# Reading an Antibody Interface on ThiS

## The surface under the antibody

The target is ThiS, the thiamine biosynthesis protein from *Porphyromonas*, perhaps shown here as a single domain. ThiS is a small sulfur carrier that does its chemistry at its C-terminal end. The antibody covers that glycine-rich tail, the strand leading into it, and the neighboring strands and loops.

Target sequence: MEITLNRERIEIPENSSLETILKEHGWENGHVAVAINKTIIKRTAWAETIIRPGDDILIIGAVRGG

Starting antibody, heavy and light variable domains: VH: QVQLLQSGAELVRPGASVTLSCKASGYDILLYTTHWVKQTPVRGLDWIGAFNLVIDHAASNQKVKGRAILTADKSSSTAYMELRSLTSEDSAVYYCTRDDFTRGMDVWGTGTTVTVSS VL: DVLMTQTPLSLPVSLGGQASISCRSSQSLLNSNGNTYLEWYLQKPGQSPKLLIYKVSNRASGVPDRFSGSGSGTDFTLKISRVETEDLGVYYCFQASSGTGTFGGGTKLEIK

Folding the sequences together gives this model.
Amino acid sequence: MEITLNRERIEIPENSSLETILKEHGWENGHVAVAINKTIIKRTAWAETIIRPGDDILIIGAVRGG
Amino acid sequence: QVQLLQSGAELVRPGASVTLSCKASGYDILLYTTHWVKQTPVRGLDWIGAFNLVIDHAASNQKVKGRAILTADKSSSTAYMELRSLTSEDSAVYYCTRDDFTRGMDVWGTGTTVTVSS
Amino acid sequence: DVLMTQTPLSLPVSLGGQASISCRSSQSLLNSNGNTYLEWYLQKPGQSPKLLIYKVSNRASGVPDRFSGSGSGTDFTLKISRVETEDLGVYYCFQASSGTGTFGGGTKLEIK
């Protein structure tokens, strides 16, 4: 299924969790916040949040390393 | 549309502080990171720091060493940089810019000139 | 902090010619997530900087395909084919792969 991650269209498996997507892109343990369709998703909800086709996901942070 | 409106020029004395403002329009400042960038003729562009209200986390370069305080106000959609203990070396143009975190700084303000003179 | 060394400092080029700008970092810009956050910016005279390239080789929206970025690790290049007068200004590389950001010293592109 197709989604948008920080304005890039990508293909992911159906029924992927937000946690899985963040892990695959290296942000699972980062100092980041995440929004889906402009709504902030708490870190405690990442594993239980299932991505839907066409979701717009934003990873938000101050820096990318450290 | 999407734009960053920066405060007007500042003339200040050494040792004082200045607060620069950067009003975001056309987007939600919670969803993007704001960077501050210094420019002088000698050194060119120099990254100062970055801040985002959602994670309440700031990063800054070692040169400013805590003299730069980055904040924002959601209700006014405005980011701020306070620069303390000014010296003549702080005379520069200061930009604010928006970063979508993965693609870089895609929207820039027009800059605020700060002049520190005795 | 990561140091960024940019060469040359000044680059005269003929209209329609090709320009090549080098940027080298004091450490690898390969992030633990597998991305390399190396960007290129252009500041035209009297204007704010403008994003040209992100993640080494991706052109920002509206940037012509005569701009191309390449490189990995510590060594990166911006190439500009068929240089136009609109390309004049100062080019900066920028790393965002560490806990801080760092600009290179800039390269002034001039028509000779």

Residues are numbered sequentially along each chain, not by an antibody scheme. The structures here are modeled and so are the outcomes, so every statement about binding is a prediction and not a measurement.

Three features of the target matter. A greasy patch includes V32, A33, L58, I59 and I60. Positive charge comes from R7, K38 and R64, with E8 as a negative neighbor. The tail, from G61 to G66, offers mostly backbone. In the starting design, heavy-chain F101 packs on W27, V32, I59, I60, G61 and R64, while heavy-chain D100 and D106 form salt bridges with R7. The light chain lies along R64 and G65.

Each design below changes the best design so far. If it is more likely to bind, by the model, all its substitutions are carried forward; otherwise the best design so far stays as it was.

## The tail, between the two chains

Q: Heavy-chain T33, in CDR-H1, hydrogen-bonds to the backbone of G61 and packs on G61 and A62. Light-chain A96, in CDR-L3, packs on R64. What does T33E/A96I do?

A: This design is less likely to bind, by the model. E33 barely touches G61 and A62, while I96 still packs on R64. Heavy-chain F101 also loses W27. A larger, charged side chain probably suits this small, uncharged stretch poorly, though the two substitutions are not separated.

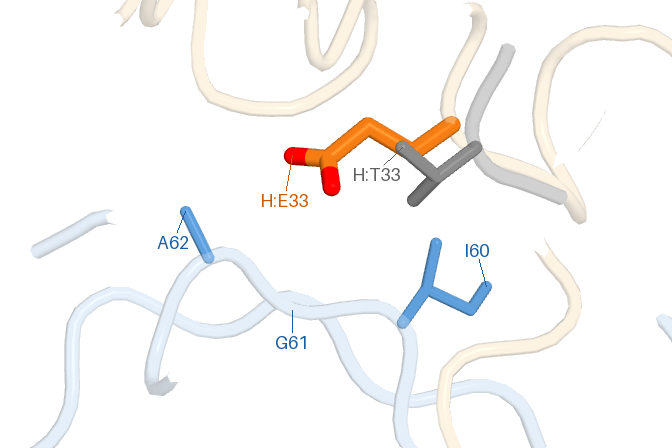
Close-up of heavy-chain T33E, with the old side chain in gray, the new one in orange and target residues I60, G61 and A62 in blue. Throughout, dashed lines are the polar contacts of just the one model drawn; the description keeps to bonds found in a majority of the models.

Q: Now take heavy-chain T102, which packs on N6, and light-chain N31, in CDR-L1, which hydrogen-bonds to the backbone of R64. What follows from T102I/N31H?

A: By the model, it is more likely to bind, and both substitutions are carried forward. I102 still packs on N6. H31 keeps the hydrogen bond and adds packing on W27 and R64, perhaps because its aromatic ring offers more surface than asparagine.

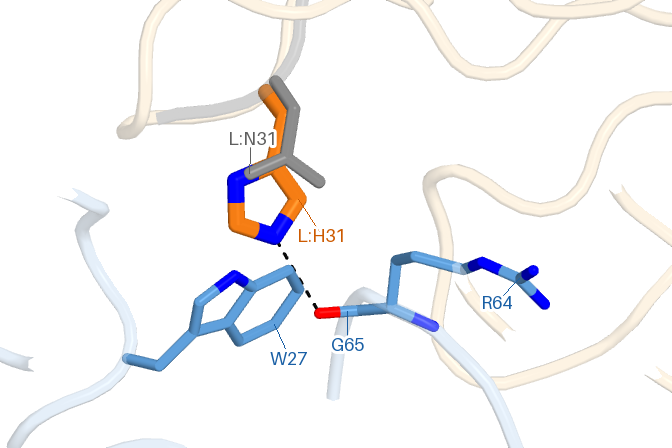
Close-up of light-chain N31H beside target residues W27, R64 and G65.

Q: Heavy-chain A58, in CDR-H2, has no steady contact with the target. Light-chain A96 and S98 pair backbone to backbone with R64 and G65 respectively, and A96 also packs on R64. What if the design carries heavy-chain A58V with light-chain A96G/S98G?

A: The model again makes the design more likely to bind, so all three become part of the best design so far. V58 still touches nothing steadily. G96 keeps a backbone hydrogen bond to R64, and G98 now pairs with both R64 and G65. Small residues may leave room for the tail's backbone, but the model doesn't say which substitution matters.

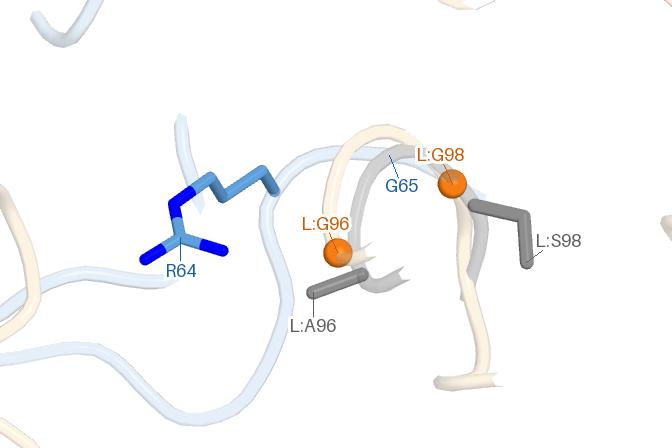
Close-up of light-chain S98G and A96G beside target residues R64 and G65.

## The greasy center and its rim

Q: Heavy-chain F101 now packs on W27, V32, I59, G61, V63 and R64, and its backbone hydrogen-bonds to R64. Heavy-chain A59 packs on V63. What happens with A59L/F101T?

A: Less likely to bind, by the model. L59 gains A62, but T101 keeps packing only on W27, I59 and R64. It adds hydrogen bonds to the backbones of I59 and G61, which do not appear to make up for the lost aromatic bulk.

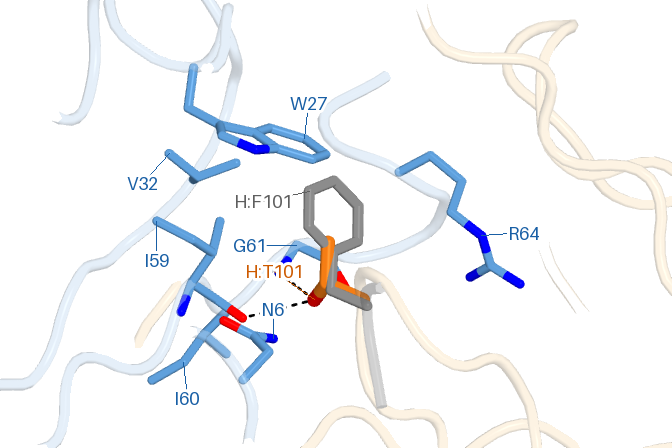
Close-up of heavy-chain F101T among target residues N6, W27, V32, I59, I60, G61 and R64.

Q: At the rim, heavy-chain L31 packs on K38 and L58. Heavy-chain R103 packs on R7 and hydrogen-bonds to the backbones of N6 and R7, despite the like charge of R7. How does L31F/R103K fare?

A: It is about as likely to bind, by the model, so neither substitution is carried forward. F31 adds packing on A35, and K103 turns to a salt bridge with E8. The new attraction to E8 may simply offset the contacts lost at N6 and R7.

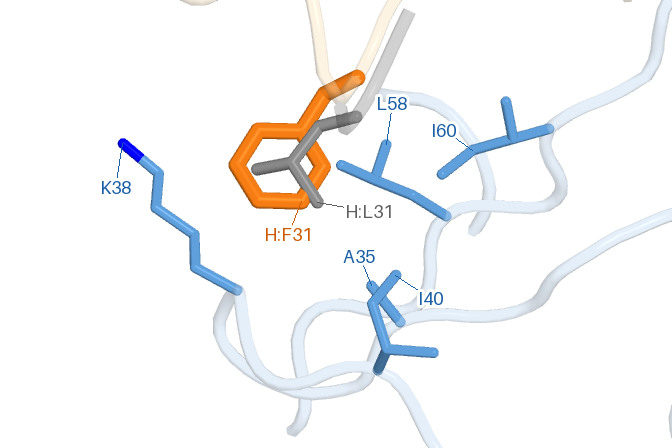
Close-up of heavy-chain L31F near target residues A35, K38, I40, L58 and I60.

Q: Keep that pair and add light-chain G101L, at a position with no steady target contact. Does L31F/R103K/G101L change the picture?

A: Little moves: by the model, this design too is about as likely to bind as the best design so far. F31 and K103 make the same contacts as in the previous design, and L101 packs on V63. That extra greasy contact brings no clear predicted gain.

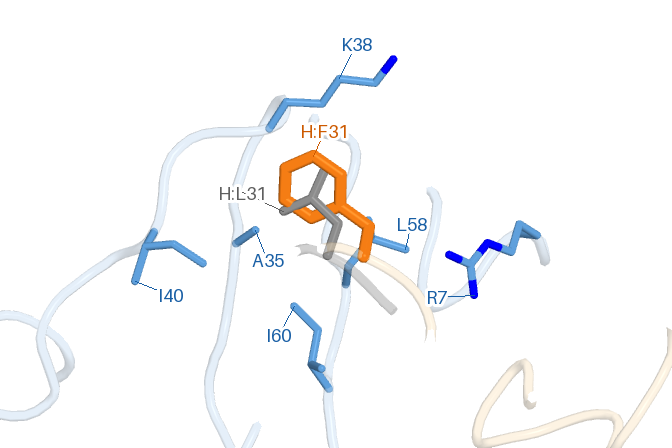
Close-up of heavy-chain L31F near target residues R7, A35, K38, I40, L58 and I60.

## The third heavy-chain loop, between R7 and R64

Q: Heavy-chain D99 barely touches G61 and R64, while R103 still holds N6 and R7. What does D99Q/R103P do?

A: The model finds this design less likely to bind. Q99 gains a hydrogen bond to the backbone of A62, but P103 loses the contacts with N6 and R7. Proline has neither the charge nor the side-chain hydrogen bonding of arginine, which probably counts against it.

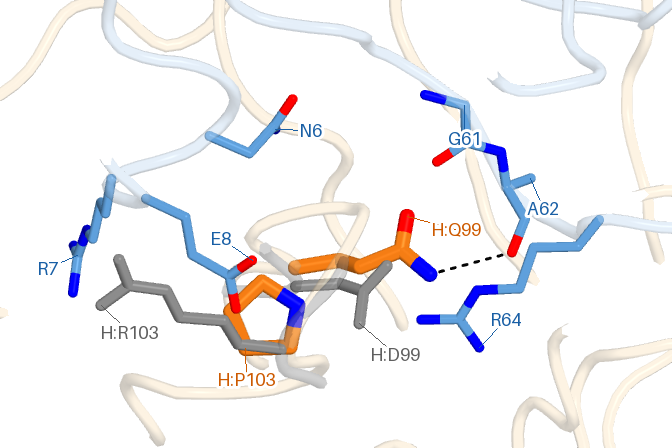
Close-up of heavy-chain R103P and D99Q among target residues N6, R7, E8, G61, A62 and R64.

Q: Light-chain Y37 packs on R64, and light-chain G99 brushes V63, G65 and G66. What if heavy-chain D99S joins light-chain Y37L/G99I?

A: Less likely to bind, according to the model. S99 has no steady contact, L37 still packs on R64, and I99 barely touches V63. Light-chain H31 also loses W27. None of the three new side chains brings a strong contact, and the contacts do not single out a culprit.

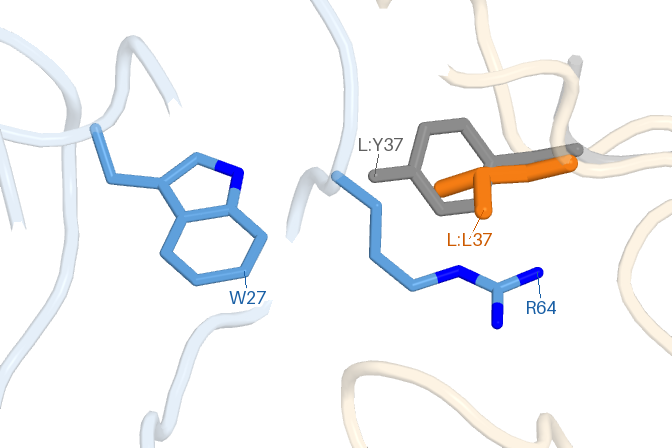
Close-up of light-chain Y37L beside target residues W27 and R64.

Q: Return to the center, where F101 fills the greasy patch and A59 packs on V63. Does A59L/F101Q work?

A: It is much less likely to bind, by the model. Q101 packs only on I60 and G61, with a hydrogen bond to the backbone of G61. A polar side chain probably replaces the aromatic ring poorly here, although A59L is present as well.

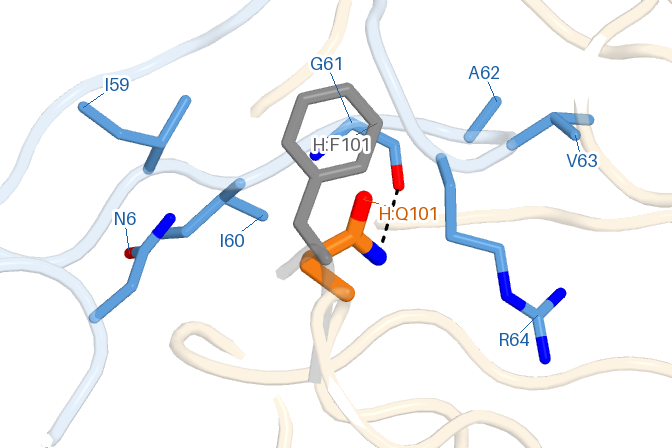
Close-up of heavy-chain F101Q among target residues N6, I59, I60, G61, A62, V63 and R64.

Q: What if the rim is stripped and the light chain enlarged? Heavy-chain L31 packs on K38 and L58, light-chain G98 pairs with the backbones of R64 and G65, and light-chain G99 brushes the tail. The design is heavy-chain L31G with light-chain G98I/G99W.

A: By the model, the design is much less likely to bind. G31 loses K38 and L58, leaving a backbone hydrogen bond to R7. I98 barely touches G65, though W99 packs on G66. Lost greasy surface at 31 and added bulk at 98 could both contribute.

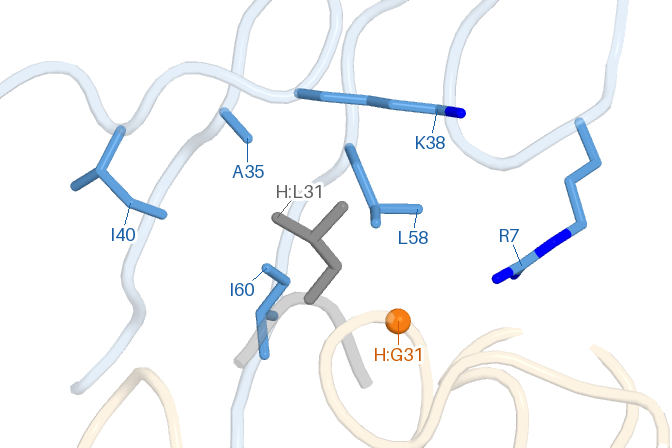
Close-up of heavy-chain L31G near target residues R7, A35, K38, I40, L58 and I60.

Q: Heavy-chain D99 still barely touches R64, R103 still holds N6 and R7, and light-chain G98 still pairs with R64 and G65. What of heavy-chain D99Y/R103K with light-chain G98S?

A: More likely to bind, by the model, and all three are carried forward, which returns light-chain 98 to its starting serine. Y99 packs on R64 and hydrogen-bonds to it. K103 hydrogen-bonds to the backbone of R7 and packs on R7 and E8, while S98 pairs with G65. Tyrosine's large, partly polar ring plausibly suits the arginine, but the credit is shared.

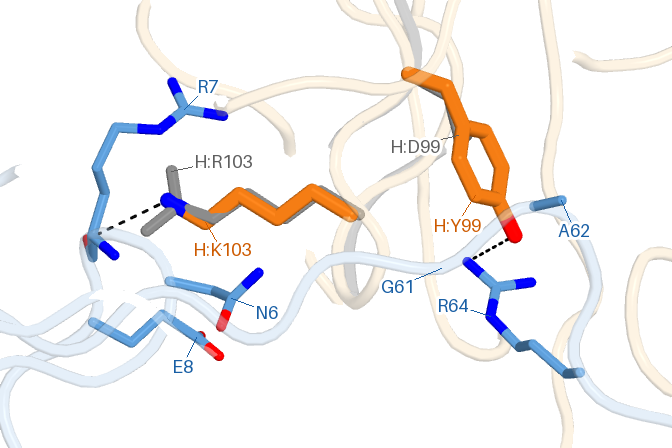
Close-up of heavy-chain R103K and D99Y among target residues N6, R7, E8, G61, A62 and R64.

Q: Heavy-chain D100 hydrogen-bonds to N6 and forms a salt bridge with R7; L31 packs on K38 and L58. What does L31F/D100Y do?

A: The model puts this design as much less likely to bind. F31 packs on A35, K38, I40 and L58, and Y100 packs on N6 and R7. The salt bridge is gone, however, and losing a negative charge opposite R7 is a likely reason.

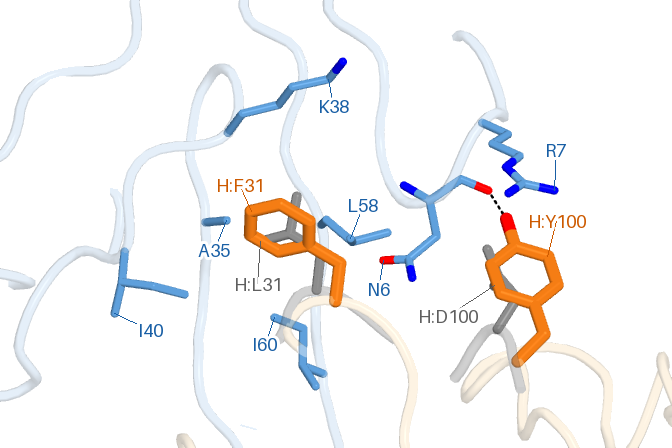
Close-up of heavy-chain L31F and D100Y among target residues N6, R7, A35, K38, I40, L58 and I60.

Q: Heavy-chain Y99 now lies on R64, F101 fills the center, and light-chain G96 makes a backbone hydrogen bond to R64. What about heavy-chain Y99R/F101I with light-chain G96S?

A: This one is less likely to bind, by the model. R99 leaves R64 for the backbone of A62, I101 loses V32, I60 and R64, and S96 adds packing on V63. Like charges at 99 and R64, and a smaller side chain at 101, may both hurt.

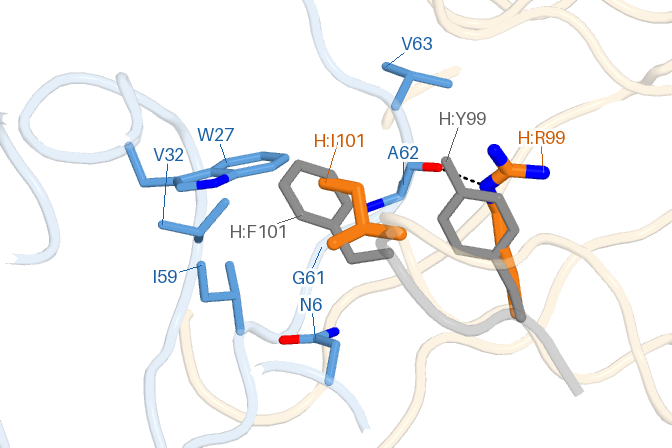
Close-up of heavy-chain F101I and Y99R among target residues N6, W27, V32, I59, G61, A62 and V63.

Q: Heavy-chain R98 sits near R7, like charge beside like charge, and light-chain S97 barely touches R64 and G65. Does heavy-chain R98Y with light-chain S97D help?

A: By the model, it is much less likely to bind. Y98 has no steady contact, and D97 still barely touches the tail. Elsewhere, Y99 stops packing on R64. The contacts do not explain why removing an apparent repulsion goes with so large a drop.

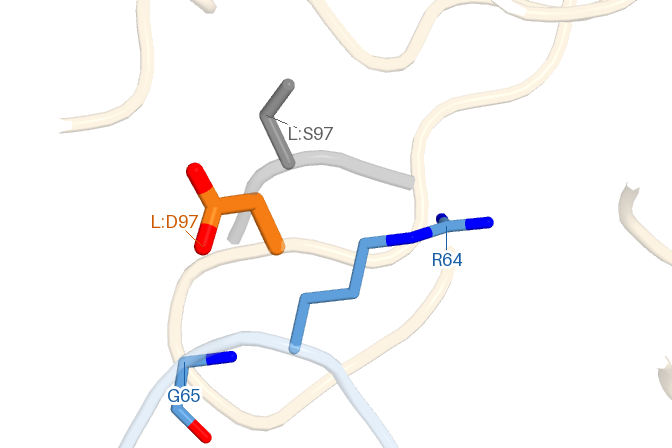
Close-up of light-chain S97D beside target residues R64 and G65.

## The first two heavy-chain loops, over the strands

Q: Heavy-chain N52, in CDR-H2, barely touches I60, M105 has no steady contact, and light-chain N33 hydrogen-bonds to the backbone of H25. What does heavy-chain N52F/M105L with light-chain N33H do?

A: Much less likely to bind, says the model. F52 packs on V32, A33, I60 and G61, and H33 packs on H25 and G26. Yet heavy-chain Y32, W47 and A50 lose L58, V63 and A62. The larger ring at 52 may crowd its neighbors.

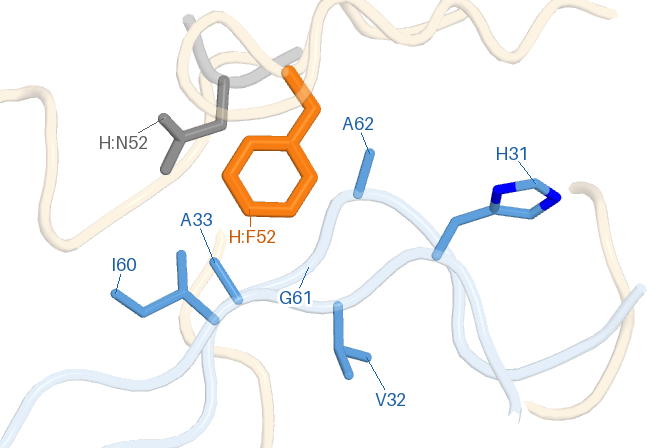
Close-up of heavy-chain N52F among target residues H31, V32, A33, I60, G61 and A62.

Q: Heavy-chain L31 packs on K38 and L58, Y32 on L58, and I55 on V32, A33, I60 and G61. Does L31E/Y32W/I55L improve on them?

A: It is less likely to bind, by the model. E31 gains a salt bridge with K38, W32 moves from L58 to R7, and L55 exchanges I60 for A62. D100 also loses its hydrogen bond to N6. The new charge pair evidently does not rescue the design, perhaps because greasy contact is lost around it.

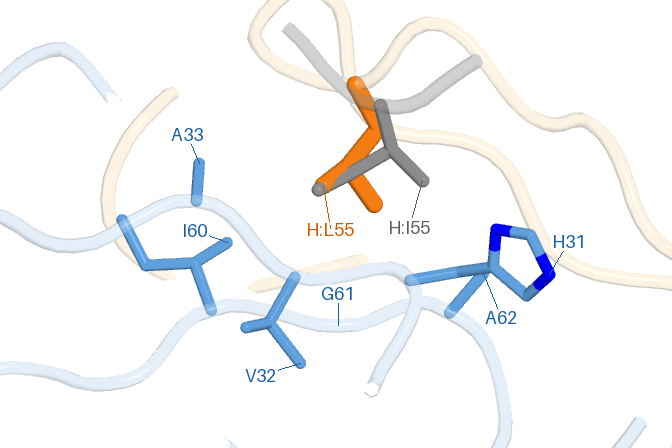
Close-up of heavy-chain I55L among target residues H31, V32, A33, I60, G61 and A62.

Q: Finally, L31 packs on K38 and L58, and T33 on G61 and A62 with its hydrogen bond to G61. What becomes of L31D/T33R?

A: By the model, it is much less likely to bind. The model cannot settle on a reliable placement, so there are no new contacts to interpret. Two charged side chains in place of a greasy one and a small one are a plausible cause.

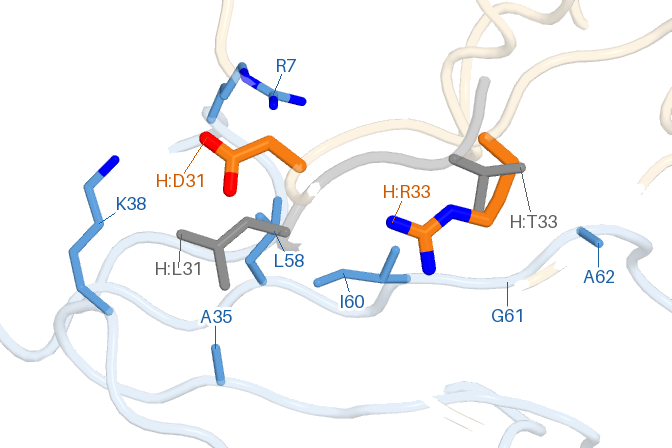
Close-up of heavy-chain L31D and T33R near target residues R7, A35, K38, L58, I60, G61 and A62.

## What this target wants from a binder

The overall best design carries heavy-chain A58V, D99Y, T102I and R103K with light-chain N31H and A96G. By the model, it is much more likely to bind than the starting design.

Final sequence: VH: QVQLLQSGAELVRPGASVTLSCKASGYDILLYTTHWVKQTPVRGLDWIGAFNLVIDHVASNQKVKGRAILTADKSSSTAYMELRSLTSEDSAVYYCTRYDFIKGMDVWGTGTTVTVSS VL: DVLMTQTPLSLPVSLGGQASISCRSSQSLLHSNGNTYLEWYLQKPGQSPKLLIYKVSNRASGVPDRFSGSGSGTDFTLKISRVETEDLGVYYCFQGSSGTGTFGGGTKLEIK

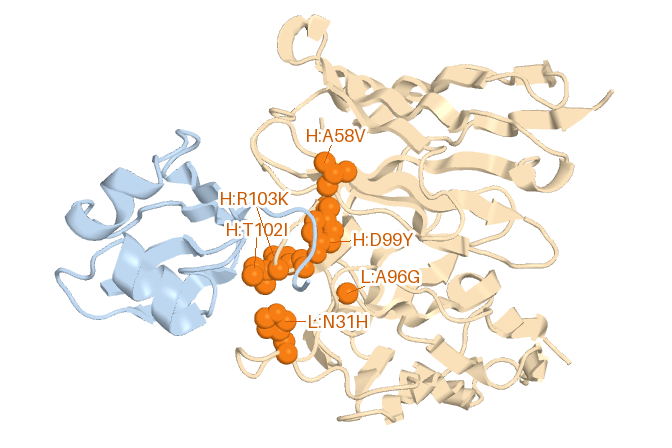
The whole final complex, with the target in pale blue, the binder in pale orange and the side chains that differ from the start as orange spheres.

The predictions favor a large aromatic side chain at heavy-chain 101, over the greasy patch: threonine, glutamine and isoleucine all came in weaker designs, though never alone. At heavy-chain 31 they favor a greasy residue. Leucine is kept, phenylalanine is tolerated in some company, and glycine, glutamate and aspartate appear only in weaker designs. Heavy-chain 33 seems to want small, uncharged threonine against G61 and A62.

Around the arginines, charge and shape both count. Aspartate at heavy-chain 100 suits R7, and tyrosine at 99 suits R64 better than the aspartate, glutamine, serine or arginine tried there. Lysine serves at 103, between R7 and E8, while proline looks poor.

On the light chain, histidine at 31 and small residues at 96 and 98 fit the tail, with glycine or serine both workable at 98. Bulk at 98, or at heavy-chain 52, is best avoided. Because most substitutions came in groups, these are leanings, not rules. Added contacts alone, even a new salt bridge, did not guarantee a better prediction.